Q: The target is an ABM domain-containing protein: MSSEVHVVAIITPAPGKETRVRELLSGLADNVKKHETDVSKYQLFEQYDGQGGNVFVVEEIYKDKSTYDAHFKTEYFQKLGEIFPKEGVLAAPLDIKTIKPVGGFATR
The starting antibody Fv, numbered sequentially along each chain, is: VH: EVTLKESGPALVKPTQTLTLTCTFSGFSLSTKNVAVGWIRQPPGKALEWLANIDWNDRKYYNPSLKNRLTISKDTSKNQVVLTMTNMDPVDTATYYCARSAGNYFGVWGQGTMVTVSS VL: DIQMTQSPSSLSASVGDRVTITCLASEDIDFKLAWYQQKPGKAPKLLIYAFLWLQSGVPSRFSGSGSGTDYTLTISSLQPEDFATYYCQQTLRYPLTFGGGTKVEIK

Structure prediction before any mutation:
């Protein structure tokens, strides 16, 4: 049984704020890649077929609970908690789900 | 704009059943991952969660109330109804309904004061 | 059931002070914590969800931090309109539970 923590985050930009949200999330992903070496996946996706606007999705895999907890304590993650409401870039609260593998496969 | 409003009796006698209606606008309870909950607050005391009903008609109750609670929804009327049986003076409180996502309550009604007295 | 313990139960502070309110959960709640502000005679207002994310329209002087069982609400520079009672709530699992509240009084 893996001790890994899997996460899916869904981010809904406010109308007209998609470029700014992409910029902020890309910066976050770059910081995770540079500074959090025990995070094995932190991949930003942008929806392209939304009916009323596109969302962003982040797929995340942390080595263990300690790695997962440490991510949320980083200065650059916590700074987004200040930036997002100040700039009004979200149409809905962040949707962060912790998940586990229950079937299928990740790579061939 | 999302709003919720509680309605029901201001005064209930002991042993009677309380029925409260939450009428809301600006969202639908058929929207995925949305719920409506009931929370009460006795005068001068802390908040106490009572029940939630979600978009998939799953119902969750505070177990401390020993099956006194029933929650239901009418999605076409944008209403949620809470009933609480065998009312007692200790149940005197302000009753709130609120919209929930992720088990936190982002929008609250103004509340309705219910006094239980003979 | 997850018990939530707030401290202090009340405090007095001056306009401009940094105010810190602590919420202790009886078990690890995995950042699943919300903070509410309630003024007398009014419904609670959500301030923070998922321990650190400000609700839209909430002033940036409010911030949240913590992990595991220990969480903190901070008001960096107390304003007259922040005179209120503050509640934490765990959002991890049913039954949903609130802290006992912290009353903030302005000197």
């Amino acid at each position: 049984m893996s001790s890994e923590v899997h996460v899916v985050a869904i981010i809904t930009p406010a109308p007209g704020k998609e470029t700014r949200v992409r910029e902020l999330l890309s910066g976050l992903a770059d910081n995770v890649k540079k500074h959090e070496t025990d995070v094995s996946k932190y991949q930003l996706f942008e929806q392209y077929d939304g009916q009323g606007g596109n969302v962003f999705v982040v797929e995340e895999i942390y080595k263990d609970k300690s790695t997962y907890d440490a991510h949320f304590k980083t200065e650059y993650f916590q700074k987004l908690g200040e930036i997002f409401p100040k700039e009004g870039v979200l149409a809905a609260p962040l949707d962060i789900k912790t998940i586990k593998p229950v079937g299928g496969f990740a790579t061939r | 704009e999302v709003t919720l409003k509680e309605s029901g009796p201001a005064l209930v006698k002991p042993t009677q059943t309380l029925t409260l209606t939450c009428t809301f606008s600006g969202f639908s309870l058929s929207t995925k991952n949305v719920a409506v909950g009931w929370i009460r607050q006795p005068p001068g005391k802390a908040l106490e969660w009572l029940a939630n009903i979600d978009w998939n008609d799953r119902k969750y109750y505070n177990p401390s109330l020993k099956n006194r609670l029933t929650i239901s929804k009418d999605t076409s009327k944008n209403q949620v109804v809470l009933t609480m049986t065998n009312m007692d003076p200790v149940d005197t409180a302000t009753y709130y309904c609120a919209r929930s996502a992720g088990n936190y309550f982002g929008v609250w009604g103004q509340g309705t004061m219910v006094t239980v007295s003979s | 059931d997850i018990q939530m313990t707030q401290s202090p139960s009340s405090l007095s502070a001056s306009v401009g002070d940094r105010v810190t309110i602590t919420c202790l959960a009886s078990e690890d709640i995995d950042f699943k914590l919300a903070w509410y502000q309630q003024k007398p005679g009014k419904a609670p207002k959500l301030l923070i969800y998922a321990f650190l994310w400000l609700q839209s329209g909430v002033p940036s002087r409010f911030s949240g931090s913590g992990s595991g069982t220990d969480y903190t609400l901070t008001i960096s520079s107390l304003q007259p309109e922040d005179f209120a009672t503050y509640y934490c709530q765990q959002t991890l699992r049913y039954p949903l539970t609130f802290g006992g509240g912290t009353k903030v009084e302005i000197k």

A: All structures and outcomes here are computed predictions, without experimental confirmation.

Q: Tell me what VL D28->N with VL Y49->T does to predicted affinity.

A: Lowers it sharply. In the parent, VL D28 forms a salt bridge with target K65, while VL Y49 rests against target P93 and hydrogen-bonds to the target backbone at L94. Removing the charge and ring may undo these contacts, but the mutant cannot be placed reliably. The starting design remains the parent.

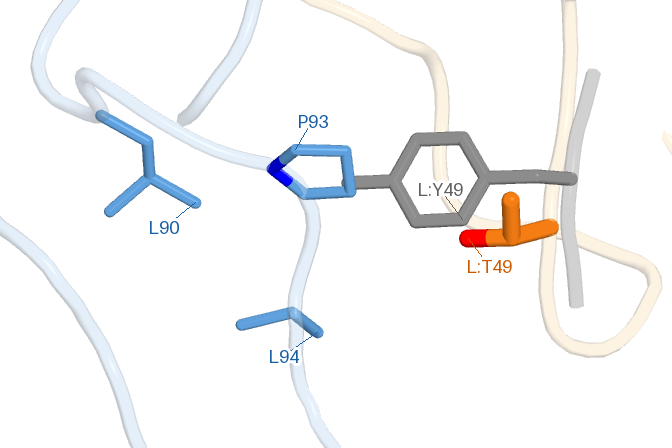
VL Y49->T near target P93 and L94, with the old side chain gray, the new one orange and target residues blue. Only one of the repeated predictions is pictured each time, with dashes for its possible hydrogen bonds; the text goes by what most predictions agree on, which may be fewer bonds.

Q: What does VL L52->G do to the strength of the modelled complex?

A: Weakens it, so leucine stays. VL L52 lies against target F77, and glycine has no side chain to cover that ring. This is a likely cause, though the mutant's binding position is uncertain.

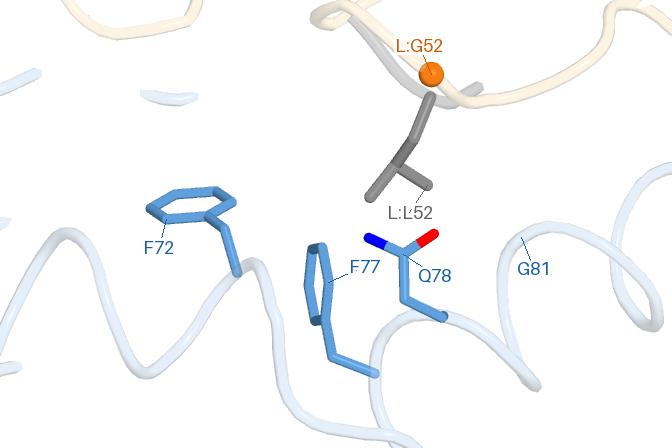
VL L52->G beside target F72, F77, Q78 and G81.

Q: How would binding shift with VL W53->F?

A: It is predicted to strengthen, making this mutant the parent. Both rings contact target F77, L80, G81, F84 and L94, so the smaller may simply fit this nonpolar patch better. Elsewhere, VH Y104 gains contact with target P93, and VL Y49 loses its hydrogen bond.

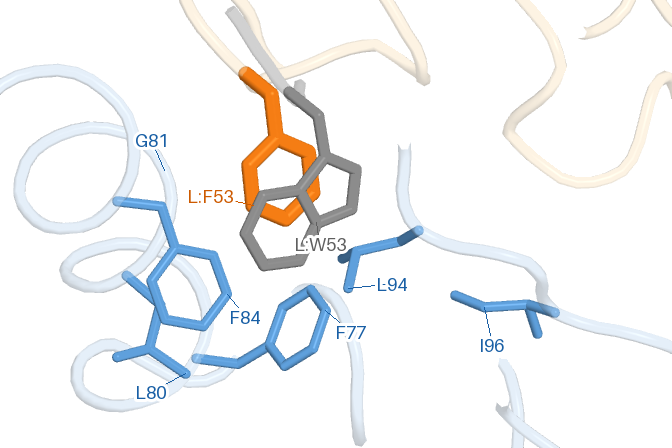
VL W53->F among target F77, L80, G81, F84 and L94.

Q: Tighter or looser predicted binding after VH A101->Q and VH G102->L?

A: Much tighter, and both carry forward. Neither original residue holds a steady contact. Now VH Q101 meets target P93, VH L102 meets target D95, and VL K32 gains a hydrogen bond to the backbone of target I96. Longer side chains apparently bring CDR-H3 within reach, though their contributions cannot be separated.

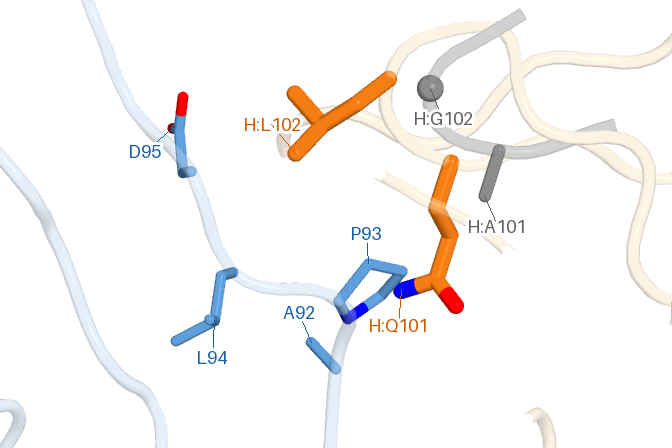
VH A101->Q and G102->L alongside target P93 and D95.

Q: Compared with the parent, does the mutant with VH Y104->M and VL Y49->M bind better?

A: No, predicted binding declines, and both tyrosines stay. The methionines still touch target P93, and VL L52 adds contact with target G81, so the contacts don't explain it. Aromatic rings may suit proline better than flexible chains do.

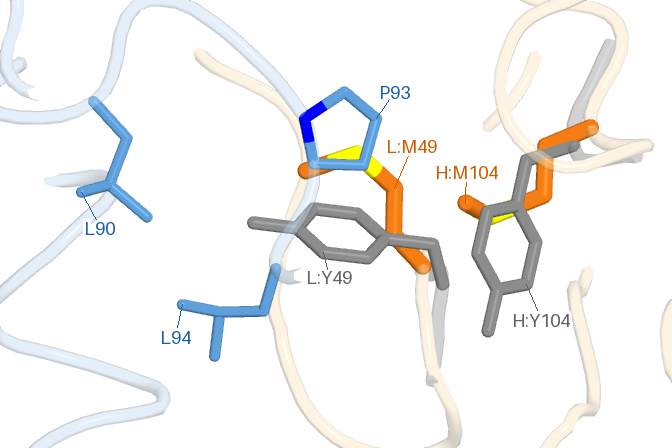
VH Y104->M and VL Y49->M around target P93 and L94.

Q: Tell me what VL L52->D does to affinity.

A: Lowers it greatly in the prediction, so the parent stands. Leucine sits against target F77 and Q78, whereas aspartate only grazes the area. A short, charged side chain is probably a poor partner for that aromatic surface.

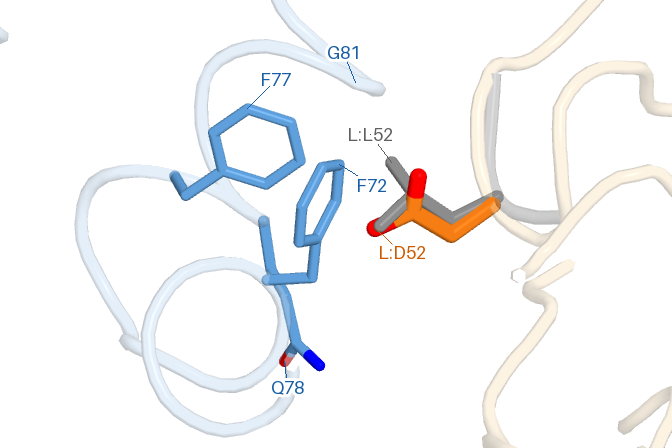
VL L52->D beside target F77 and Q78.

Q: What do VH L102->R and VH Y104->I do to the complex's strength?

A: They weaken the modelled complex considerably, and neither is kept. Arginine retains contact with target D95 and even adds a salt bridge, while isoleucine still meets target P93. These contacts leave the decline unexplained, but a new charge pair evidently guarantees no gain.

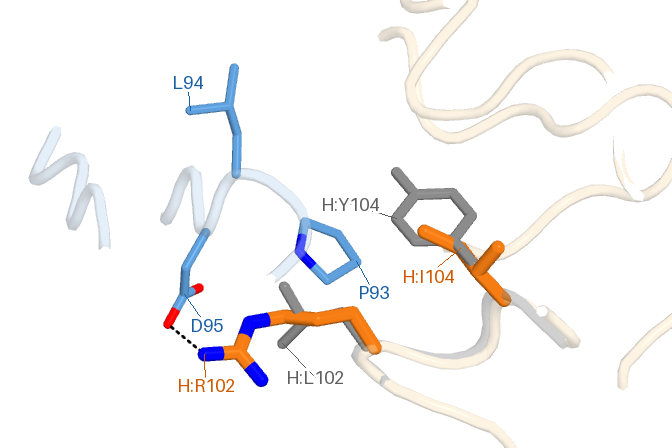
VH L102->R and Y104->I near target P93 and D95.

Q: How would binding shift if the binder took on VL D28->F and VL F51->L?

A: It is expected to weaken greatly, so both are dropped. VL F28 touches target K65 without a salt bridge, and VL L51 loses steady contact with target F72. VL D30 takes over the bridge but gives up its hydrogen bond to target Y68, while VL F53 loses target L80. Either mutation could be responsible.

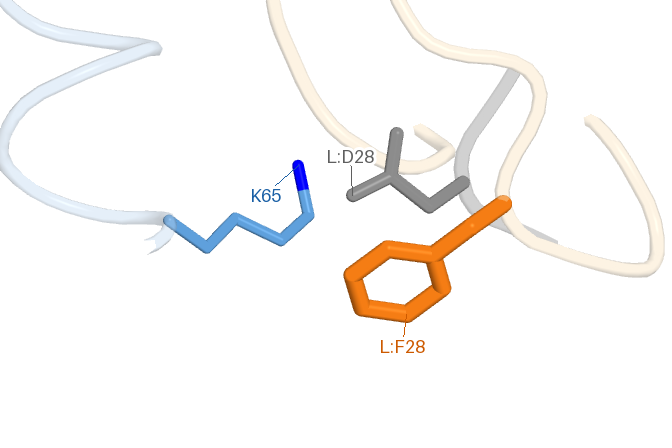
VL D28->F next to target K65.

Q: Tighter or looser after VH Q101->G and VL F53->L?

A: Much looser, by prediction, leaving the parent unchanged. Glycine loses target P93, leucine keeps only target G81 and L94 from the nonpolar patch, and the bond from VL K32 to target I96 disappears. Both replacements seem too small to cover their sites.

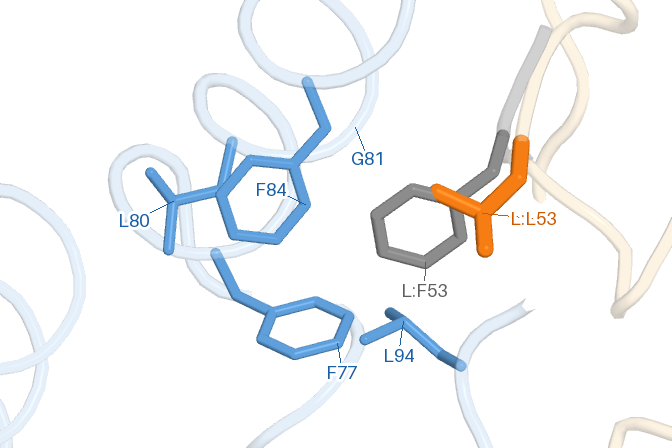
VL F53->L among target F77, L80, G81, F84 and L94.

Q: Does the mutant with VL L52->Q and VL L54->I improve on the parent?

A: No, computed binding declines, so it is set aside. Glutamine keeps target Q78 but loses target F77, and isoleucine only brushes target P85, where leucine sits closely. VH L102 gains target P93, but VL F53 loses target L80. Thinner nonpolar coverage of the helix may be the cost.

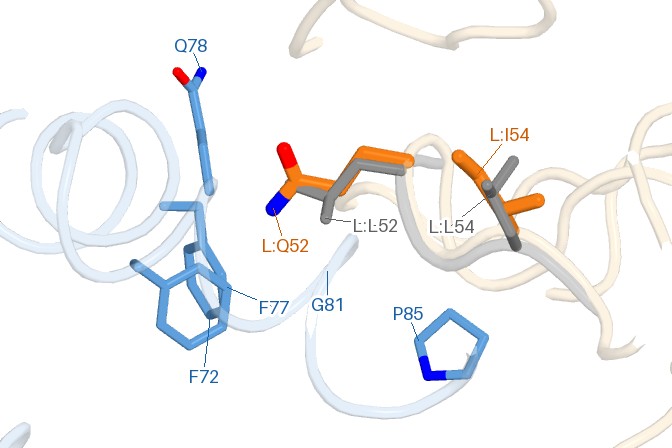
VL L52->Q and L54->I along target F77, Q78 and P85.

Q: Tell me what VL D30->S with VL F53->Y does to affinity.

A: Lowers predicted affinity steeply, and neither carries forward. Serine loses both the packing and the hydrogen bond with target Y68. Tyrosine keeps most of the nonpolar patch but misses target L80. Its hydroxyl may be unwelcome there, although this pair cannot establish that.

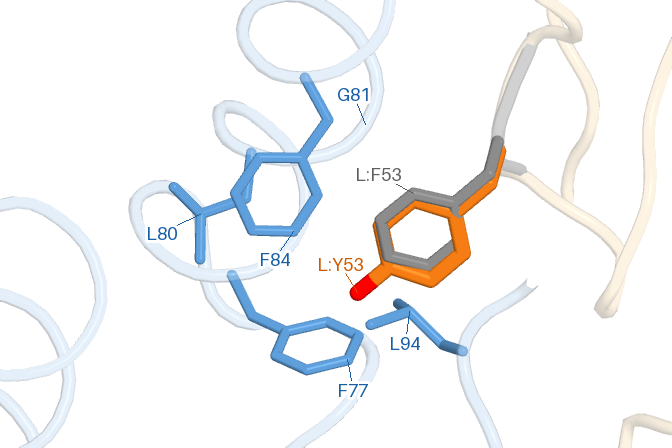
VL F53->Y among target F77, L80, G81, F84 and L94.

Q: What do VL D30->N and VL F31->Y do to the complex's strength?

A: Strengthen it in the model, and this mutant becomes the parent. Asparagine preserves the contacts with target Y68 and adds a hydrogen bond to target T98. Tyrosine still lies against target Y68, D69 and F72, now hydrogen-bonding to D69 too. VH L102 also gains target P93. The pair probably helps by adding polar bonds without sacrificing packing.

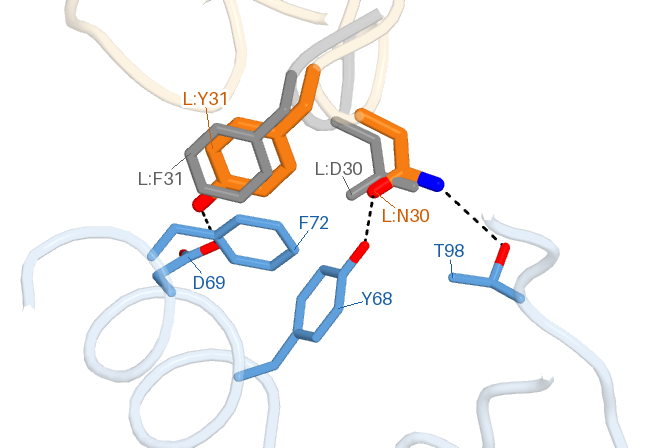
VL D30->N and F31->Y with target Y68, D69, F72 and T98.

Q: How would binding shift with VL F53->S and VL Q55->I?

A: It is predicted to weaken, so the parent stays. Serine largely vacates the nonpolar patch, the likelier cause, since either residue at VL 55 only skims target P85. VL S56 gains a hydrogen bond to that proline's backbone, but VL L54 loses its backbone bond with target G81.

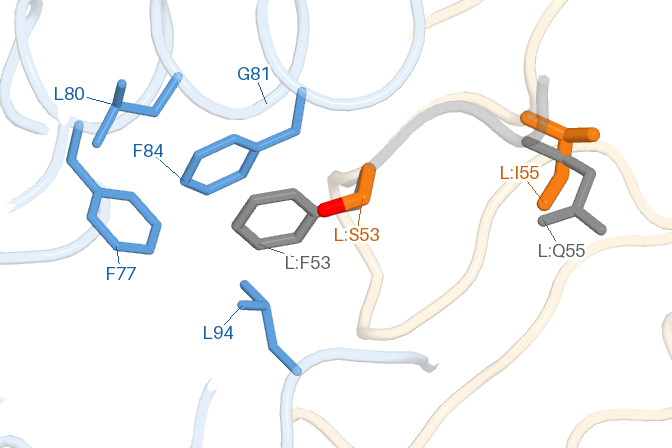
VL F53->S and Q55->I with target F77, G81, F84 and L94.

Q: Tighter or looser after VL Y31->H and VL L52->S?

A: Looser in the prediction, and neither is retained. Histidine keeps tyrosine's neighbours but lacks its hydrogen bond to target D69. Serine gives up leucine's close contact with target F77 and Q78. A new contact between VL S67 and target D69 apparently cannot compensate.

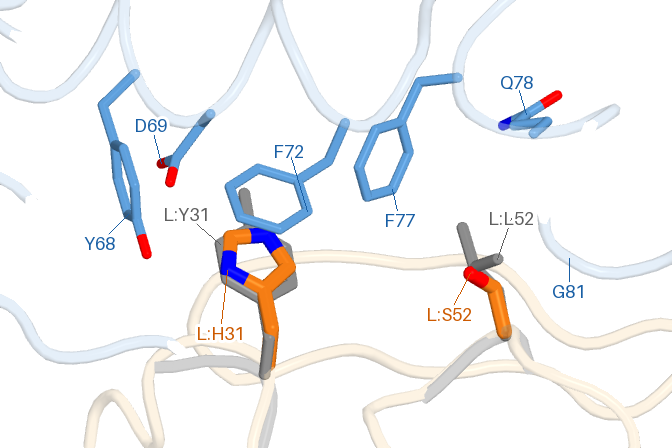
VL Y31->H and L52->S near target Y68, D69, F72, F77 and Q78.

Q: Against the parent, does binding improve with VH Y104->L and VL K32->Y?

A: No, predicted binding declines, and the parent is kept. Leucine still touches target P93, VL Y32 preserves the bond to the backbone of target I96, and VL Y49 gains target L94. The contacts offer no clear cause, though losing the ring at VH 104 may matter.

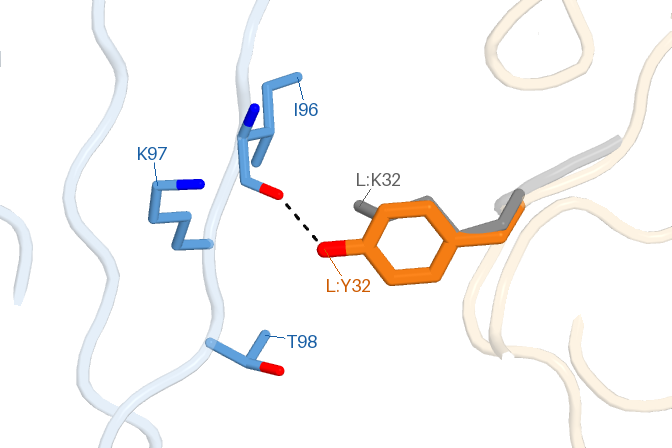
VL K32->Y beside target I96, K97 and T98.

Q: Which design ranks highest overall?

A: The one carrying VH A101->Q and G102->L with VL D30->N, F31->Y and W53->F. It is predicted to bind far better than the start, with a confidently modelled interface.

Its sequence is: VH: EVTLKESGPALVKPTQTLTLTCTFSGFSLSTKNVAVGWIRQPPGKALEWLANIDWNDRKYYNPSLKNRLTISKDTSKNQVVLTMTNMDPVDTATYYCARSQLNYFGVWGQGTMVTVSS VL: DIQMTQSPSSLSASVGDRVTITCLASEDINYKLAWYQQKPGKAPKLLIYAFLFLQSGVPSRFSGSGSGTDYTLTISSLQPEDFATYYCQQTLRYPLTFGGGTKVEIK

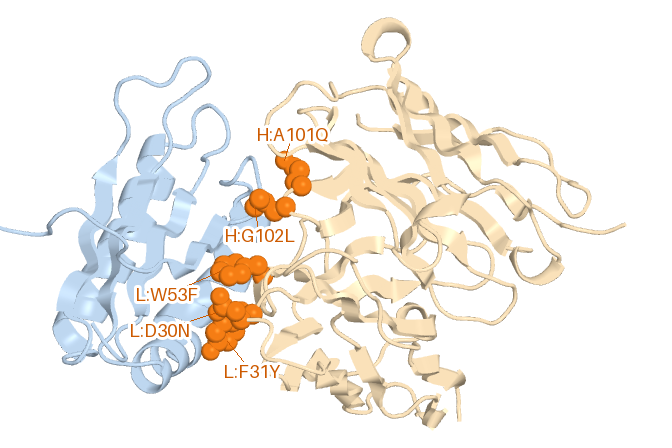
The whole final complex, with the target pale blue, the binder pale orange and side chains that differ from the start as orange spheres.

Q: What does this target want from a binder?

A: Along the target's helices, the predictions favor a nonpolar CDR-L2: VL F51 against target F72, VL L52 against target F77 and Q78, and VL F53 in the patch around target L80 and F84. Single mutations give the clearest evidence, preferring leucine to glycine or aspartate at VL 52, and phenylalanine to tryptophan at VL 53.

In CDR-L1, they favor polar partners: VL D28 for target K65, VL N30 for target Y68 and T98, VL Y31 for target D69, and VL K32 for the backbone of target I96. Around target P93 and D95, they favor the reach of VH Q101 and L102 with the rings of VH Y104 and VL Y49.

Paired mutations argue more tentatively against removing those rings, putting leucine, serine or tyrosine at VL 53, or trading VH L102 for arginine to gain a salt bridge.